Interviewer: This site is made of loops that mix charged and polar side chains with exposed hydrophobic ones, so a binder must satisfy both kinds of chemistry at once. The target is a secreted protein from Streptosporangiales, or possibly one domain of it.

Target sequence: MKTRTLATGVAALACSLALTGGLAAHAEAGAIPKYKAPQIFGTTFQADPGHDFTKGLHSRRNGILRGWITAVRGDGSAEYEPIKWKRDKHTEGYFVGPPEGDVTAYASPIAKKVVFLSASGCSGSGVGMTVDRRTGLGNKSCSRSTLIKRAKVGQRASLITVHKGEIVKVQEIFTP

Starting 74-residue minibinder: MTEREQLIEQMRQLKKEKEEYMENVKERGRELDEEGPSEETDAISARMAEDSKAYRRAFINAFLDLKERAEALQ

In silico complex, binder last:
Amino acid sequence: MKTRTLATGVAALACSLALTGGLAAHAEAGAIPKYKAPQIFGTTFQADPGHDFTKGLHSRRNGILRGWITAVRGDGSAEYEPIKWKRDKHTEGYFVGPPEGDVTAYASPIAKKVVFLSASGCSGSGVGMTVDRRTGLGNKSCSRSTLIKRAKVGQRASLITVHKGEIVKVQEIFTP
Amino acid sequence: MTEREQLIEQMRQLKKEKEEYMENVKERGRELDEEGPSEETDAISARMAEDSKAYRRAFINAFLDLKERAEALQ
């Protein structure tokens, strides 16, 4: 078992292409496939017929859930559930979670490199609406610790991206 | 008070007006619910719901316009 001086023939060609031509962007990207986004104000819960809710809270399948975080555990995992837009008689509506007795809920670790896009800036002070004008989706990148702090205070309508058993993106939905 | 500070105060005032609007809609909704369902009250409720949707869009646009103007003065 010997580490040799570099056999540079084939490796040098591959190294020069990888070192000089590549922006390290593809090595740095935690490549998350483009999942189909739900309607932001969709009026039905997103189905998950393959999920076994009898096995305790575990991760939803890969994809984007319209939902909210309901708890953060001591280990940094989040519990979350689907939401839907409920039309209201006197207003445009509001989001609701599953009815009482519905066991639809999930839990996933929050990825260390989670993308958190806030609709209300990164701090709790001052004036700070940070949304895309067209969609009302949050557009201010904030830290993982900010996401956790907010999730512990209250439920916030969001688009939650799950990928390979982790929450990899949370994007807040502005509601009045 | 600087122009930037005036714009920030306008943003604060706009948020206060939104809170008042939402409270007024809730009170009006309670009055309509107390009166009960009818062709008239259902029509009023439907108009209020559409107005609420338009208000949300107008609030977002107005707030972001003020924010952009304030940021331009940094």

How do the two meet?

Designer: Both binder helices flank the target's H90, and the second runs on past target E92, M129 and R133. Every structure and binding effect here is computed, not measured. Each step mutates the template, meaning the best design so far.

Interviewer: The first step is A49V/R56H/F63Y. A49 meets target H90 and T91, R56 pairs with target E92 and rests on target F41 and P176, and F63 touches target M129. Is affinity gained or lost?

Designer: It is predicted to gain, and this becomes the template. V49 lies against H90 and T91, H56 hydrogen-bonds to E92 while keeping P176, and Y63 extends to target G128. Binder D42 also finds target K89. The fit may be closer, but no single mutation can take the credit.

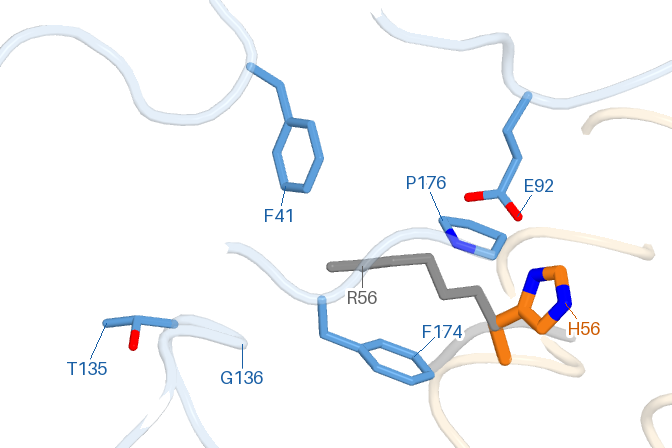
R56H near target E92 and P176, with the old side chain gray, the new one orange and target residues blue. Throughout, dashed lines are the polar contacts of just the one model drawn; some don't hold up in repeat predictions, and the text doesn't count them.

Interviewer: Next is S52N/Y63W/D65W. S52 hydrogen-bonds to target E92, Y63 covers target G128 and M129, and D65 forms a salt bridge with target R133. True or false: binding weakens.

Designer: True, it is predicted to be much weaker, with no reliable binding arrangement. Lost charge pairing and tryptophan's bulk are plausible causes.

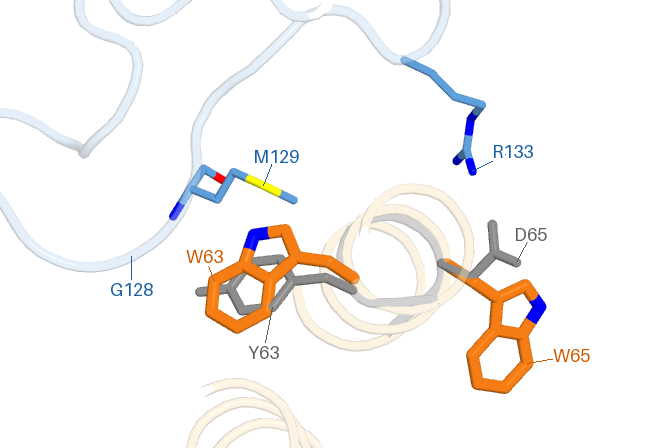
Y63W and D65W overlaid on the template's pose, with target G128, M129 and R133.

Interviewer: L32 lies against target H90. Is L32R an improvement?

Designer: No, the prediction is a step backward. Arginine still touches H90, but binder D42 loses its bridge to target K89. Extra positive charge may be unwelcome near that lysine.

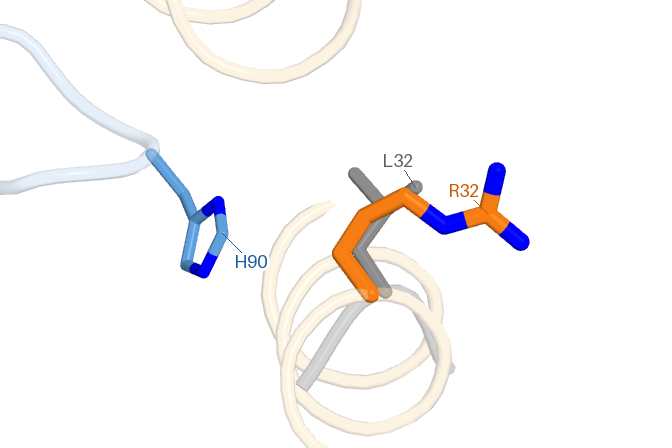
L32R beside target H90.

Interviewer: In K15N/D33L/Y63I, K15 grazes target G128, D33 hydrogen-bonds to target H90, and Y63 sits on target G128 and M129. What happens to complex formation?

Designer: It is predicted to be strongly disfavoured, and no convincing docking emerges. Leucine cannot make the hydrogen bond and isoleucine lacks the ring, so two separate patches may suffer.

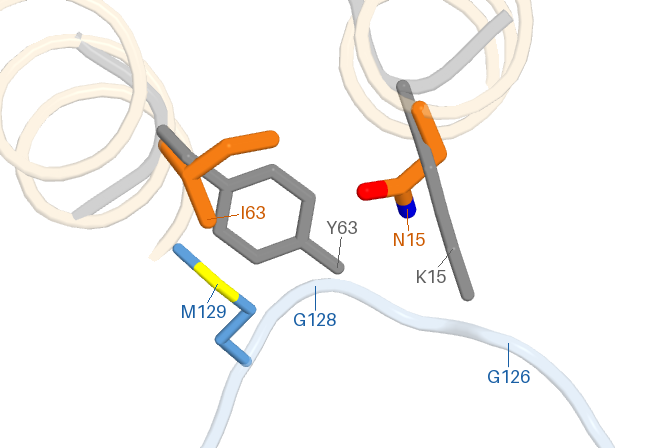
Y63I and K15N with target G126, G128 and M129.

Interviewer: Take K53R/H56R/N61D. K53 touches target E92, H56 meets target E92 and P176, and N61 hydrogen-bonds to target R133. Harmful or helpful?

Designer: Harmful, by prediction. R56 and D61 form salt bridges with E92 and R133, while R53 hardly reaches E92 and binder D42 loses target K89. Exposed ion pairs may not repay the cost of shedding water.

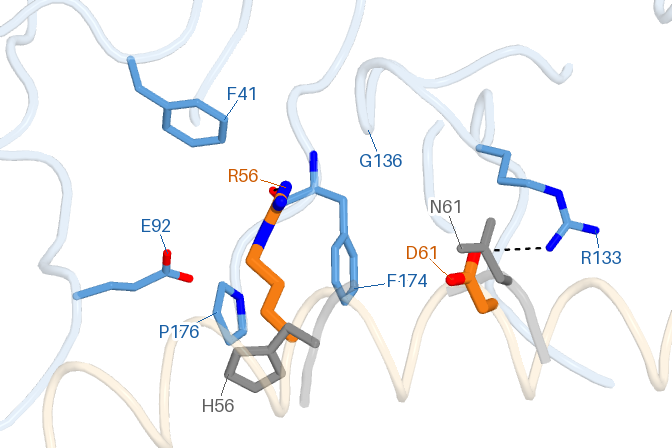
H56R and N61D with target residues including E92, R133 and F174.

Interviewer: D65 pairs with target R133. Where does D65E land relative to the template?

Designer: Far below it in predicted binding. Glutamate only brushes R133, and binder Y63 slips off target G128. The charge is unchanged, so the extra methylene probably misplaces the carboxylate.

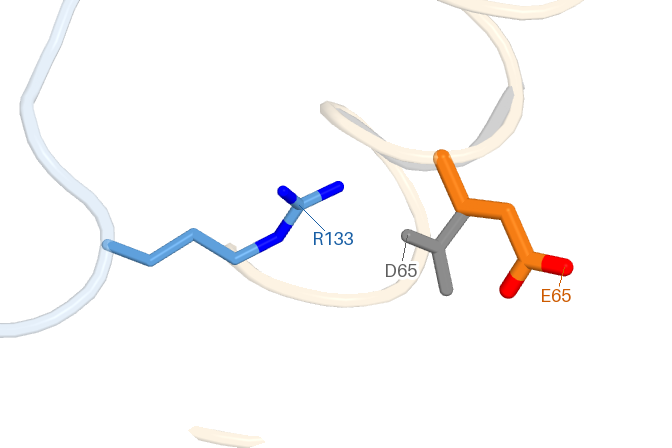
D65E and target R133, with the template overlaid on the variant's pose.

Interviewer: Now G29E/M48L/K67A. G29's backbone hydrogen-bonds to target H90, M48 grazes that histidine, and K67 skims target M129 and T130. Gain or loss?

Designer: A large predicted loss. E29 engages target K89 and H90, L48 remains marginal and A67 touches M129, but the binder docks differently. A side chain at 29 may crowd the histidine, though three mutations blur the cause.

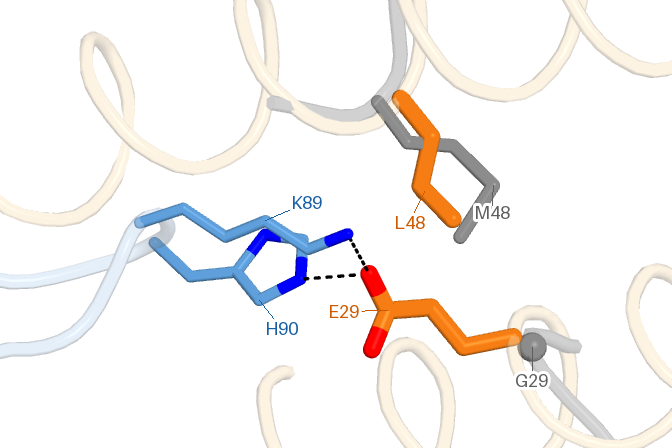
G29E and M48L near target K89 and H90, with the template overlaid on the variant's pose.

Interviewer: In Y63W/D65N/E68P, Y63 covers target G128 and M129, and both acids pair with target R133. True or false: this makes a weaker binder.

Designer: True, far weaker in the model, which finds no dependable placement. Both charges disappear, and proline tends to break helices, so the tryptophan need not be responsible.

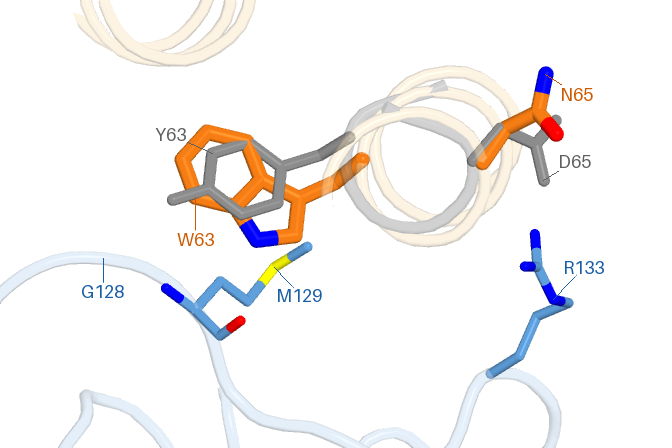
Y63W and D65N overlaid on the template's pose, with target G128, M129 and R133.

Interviewer: S52 hydrogen-bonds to target E92. Does S52Q improve on the template?

Designer: Yes, it is a large predicted improvement and the new template. Glutamine hydrogen-bonds to the backbone of target H90 and lies along E92, which binder V49 now touches too. Its length probably lets it grip the loop's main chain while filling space beside it.

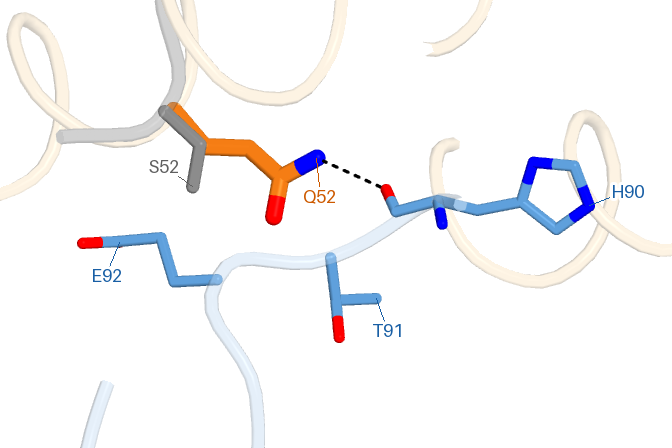
S52Q with target H90, T91 and E92.

Interviewer: Consider P37V/S45T/E68M. P37 grazes target K89, S45 touches K89 and hydrogen-bonds to target H90, and E68 pairs with target R133. How does complex formation respond?

Designer: It is predicted to be heavily disfavoured. T45 keeps K89 but loses the hydrogen bond, and neither V37 nor M68 holds a lasting contact. Binder D33 replaces D42 as K89's partner. Losing polar anchors at both ends could explain the drop.

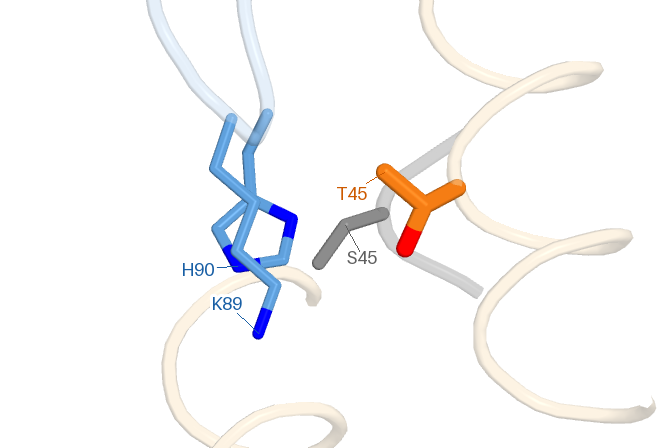
S45T with target K89 and H90.

Interviewer: K53 rests on target E92. Is K53R alone harmful or helpful?

Designer: Roughly neutral in the prediction, so the template stays. Arginine keeps E92 but approaches the like charge of target R87, which may offset any benefit.

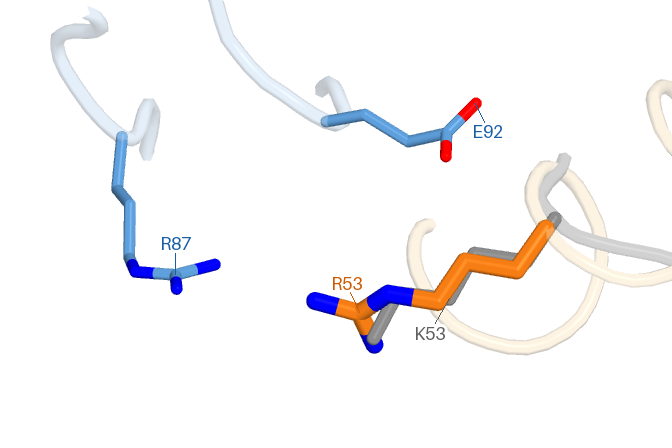
K53R with target R87 and E92.

Interviewer: E34 has no persistent contact with the target. Where does E34A land?

Designer: On par in computed binding, and it isn't kept. Alanine makes no lasting contact either, as expected away from the interface.

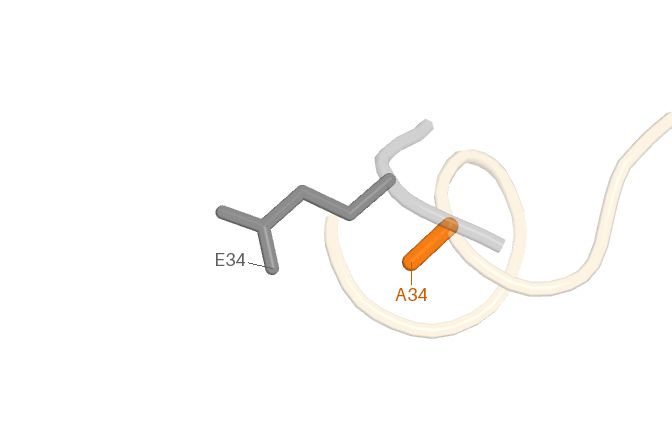
E34A, with no target residue near enough to draw.

Interviewer: Next, K15E/K18R/E39A. K15 skims target G128, K18 skims target F174, T175 and P176, and E39 has no regular partner. Does affinity rise or fall?

Designer: It is predicted to rise, and all three are carried forward. E15 and R18 touch the target only lightly, and A39 remains out of contact. Binder Y63 gains a hydrogen bond to the backbone of target M129, while binder L64 leaves that residue. The benefit may be indirect; the mutated residues' contacts don't explain it.

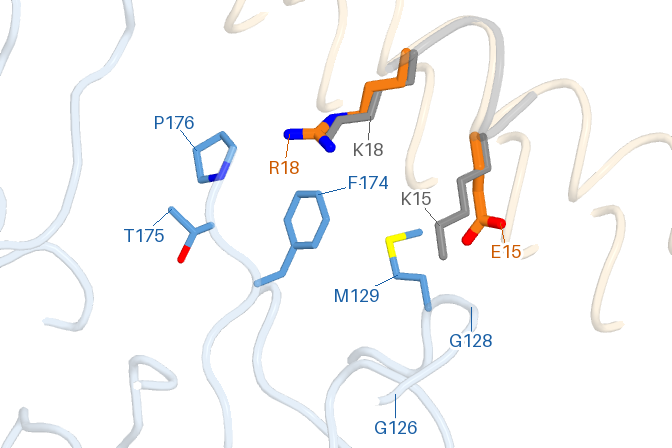
K18R and K15E with target residues including G128, M129 and F174.

Interviewer: L64 leans on target R133. True or false: L64I weakens binding.

Designer: False, predicted binding barely shifts, and leucine stays. Isoleucine also leans on R133, joined by binder I60. Either shape seems to suit the arginine's nonpolar stem.

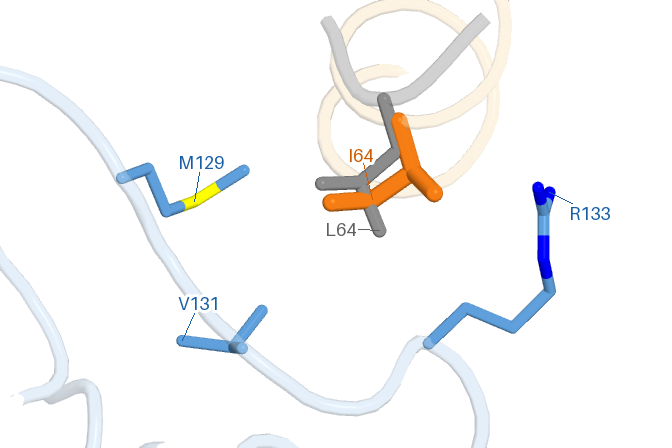
L64I with target M129, V131 and R133.

Interviewer: In Q52A/H56R/N61D, Q52 holds target H90's backbone, H56 meets target E92 and P176, and N61 hydrogen-bonds to target R133. Is that an improvement?

Designer: No, it is a predicted setback. Alanine loses the backbone bond, R56 trades E92 for target F174's backbone, and D61 pairs with R133. Losing glutamine probably matters, but H56R/N61D also featured in an earlier decline.

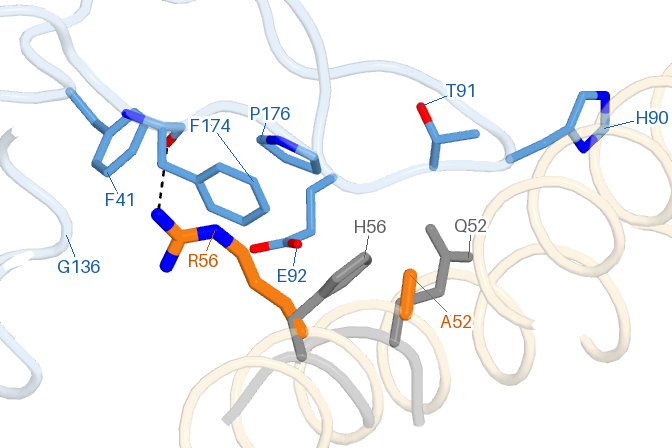
H56R and Q52A with target residues including H90, E92 and F174.

Interviewer: G29 hydrogen-bonds to target H90 through its backbone. What does G29N do to complex formation?

Designer: It is predicted to disfavour it. Asparagine touches H90, but the backbone bond goes and binder D33 sits less snugly against the histidine. As with glutamate here, a side chain seems to obstruct the close approach glycine allows.

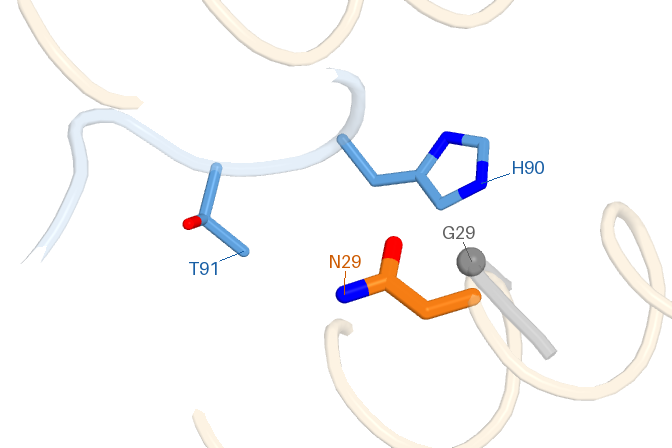
G29N with target H90 and T91.

Interviewer: Take E15Y/V25T/L64D. E15 brushes target G128 and M129, V25 brushes target H90 and T91, and L64 leans on target R133. Harmful or helpful?

Designer: Very harmful, as modelled. Y15 settles on target V127 and G128, and T25 remains peripheral. D64 pairs with R133, but binder D65 and E68 lose their bridges to it. The added acid may compete with them.

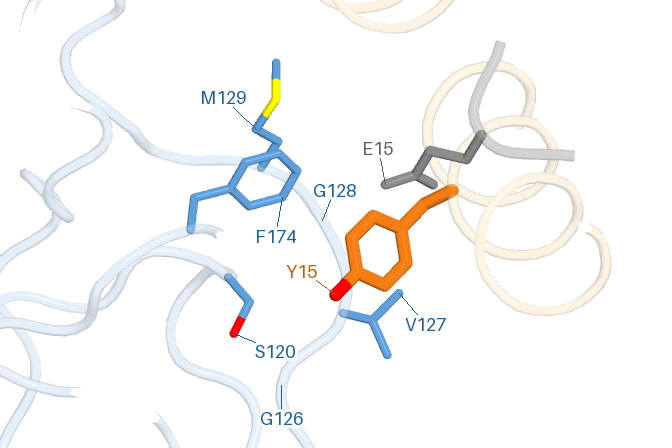
E15Y with target residues including V127, G128 and M129.

Interviewer: In Q52N/L64S/E68L, Q52 bonds to target H90's backbone, L64 touches target R133, and E68 pairs with it. Where does this land?

Designer: Below the template in predicted binding. The shorter N52 bonds to target E92's backbone instead. S64 still touches R133, but L68 scarcely does, and binder D65 loses its bridge. Changes at either patch could account for it.

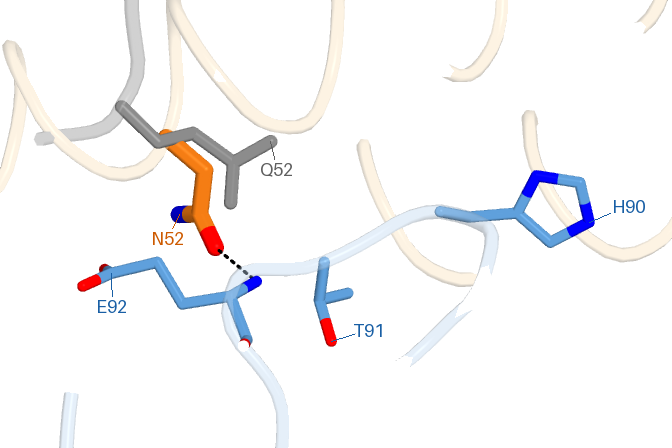
Q52N with target H90, T91 and E92.

Interviewer: Which design is best overall?

Designer: The one carrying K15E/K18R/E39A/A49V/S52Q/R56H/F63Y. It is predicted to bind far better than the start, with a confidently modelled interface.

Its sequence: MTEREQLIEQMRQLEKEREEYMENVKERGRELDEEGPSAETDAISARMVEDQKAYHRAFINAYLDLKERAEALQ

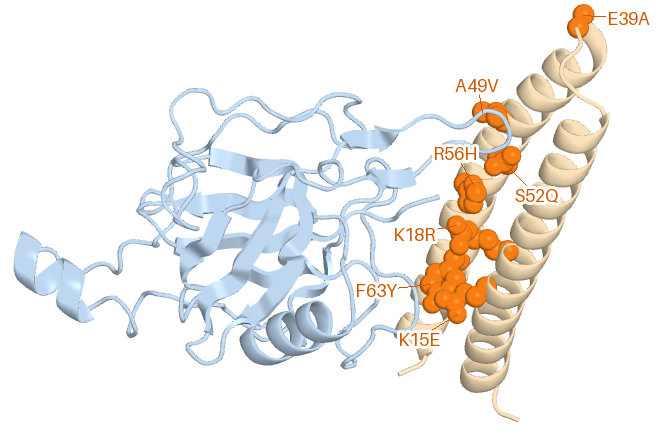
The final complex, with the target pale blue, the binder pale orange and side chains that differ from the start as orange spheres.

Interviewer: What does this target want from a binder?

Designer: Around the target's K89 to E92 loop, the predictions favour glycine at binder position 29, leucine at 32, and a glutamine at 52 long enough to reach the backbone. Those preferences each have single-mutation support. Binder D33, D42, S45 and H56 supply polar partners and V49 adds packing, though their separate contributions are unresolved.

Over target M129 and F174, the favoured design places nonpolar F59 and I60, with Y63 both packing and hydrogen-bonding. At target R133, the predictions favour aspartate specifically at binder position 65, accompanied by N61, E68 and leucine or isoleucine at 64.

They argue against side chains at 29, arginine at 32, lengthening D65, and stripping or crowding the acids around target R133. A new salt bridge is no guarantee of better predicted binding when it disturbs the contacts already there.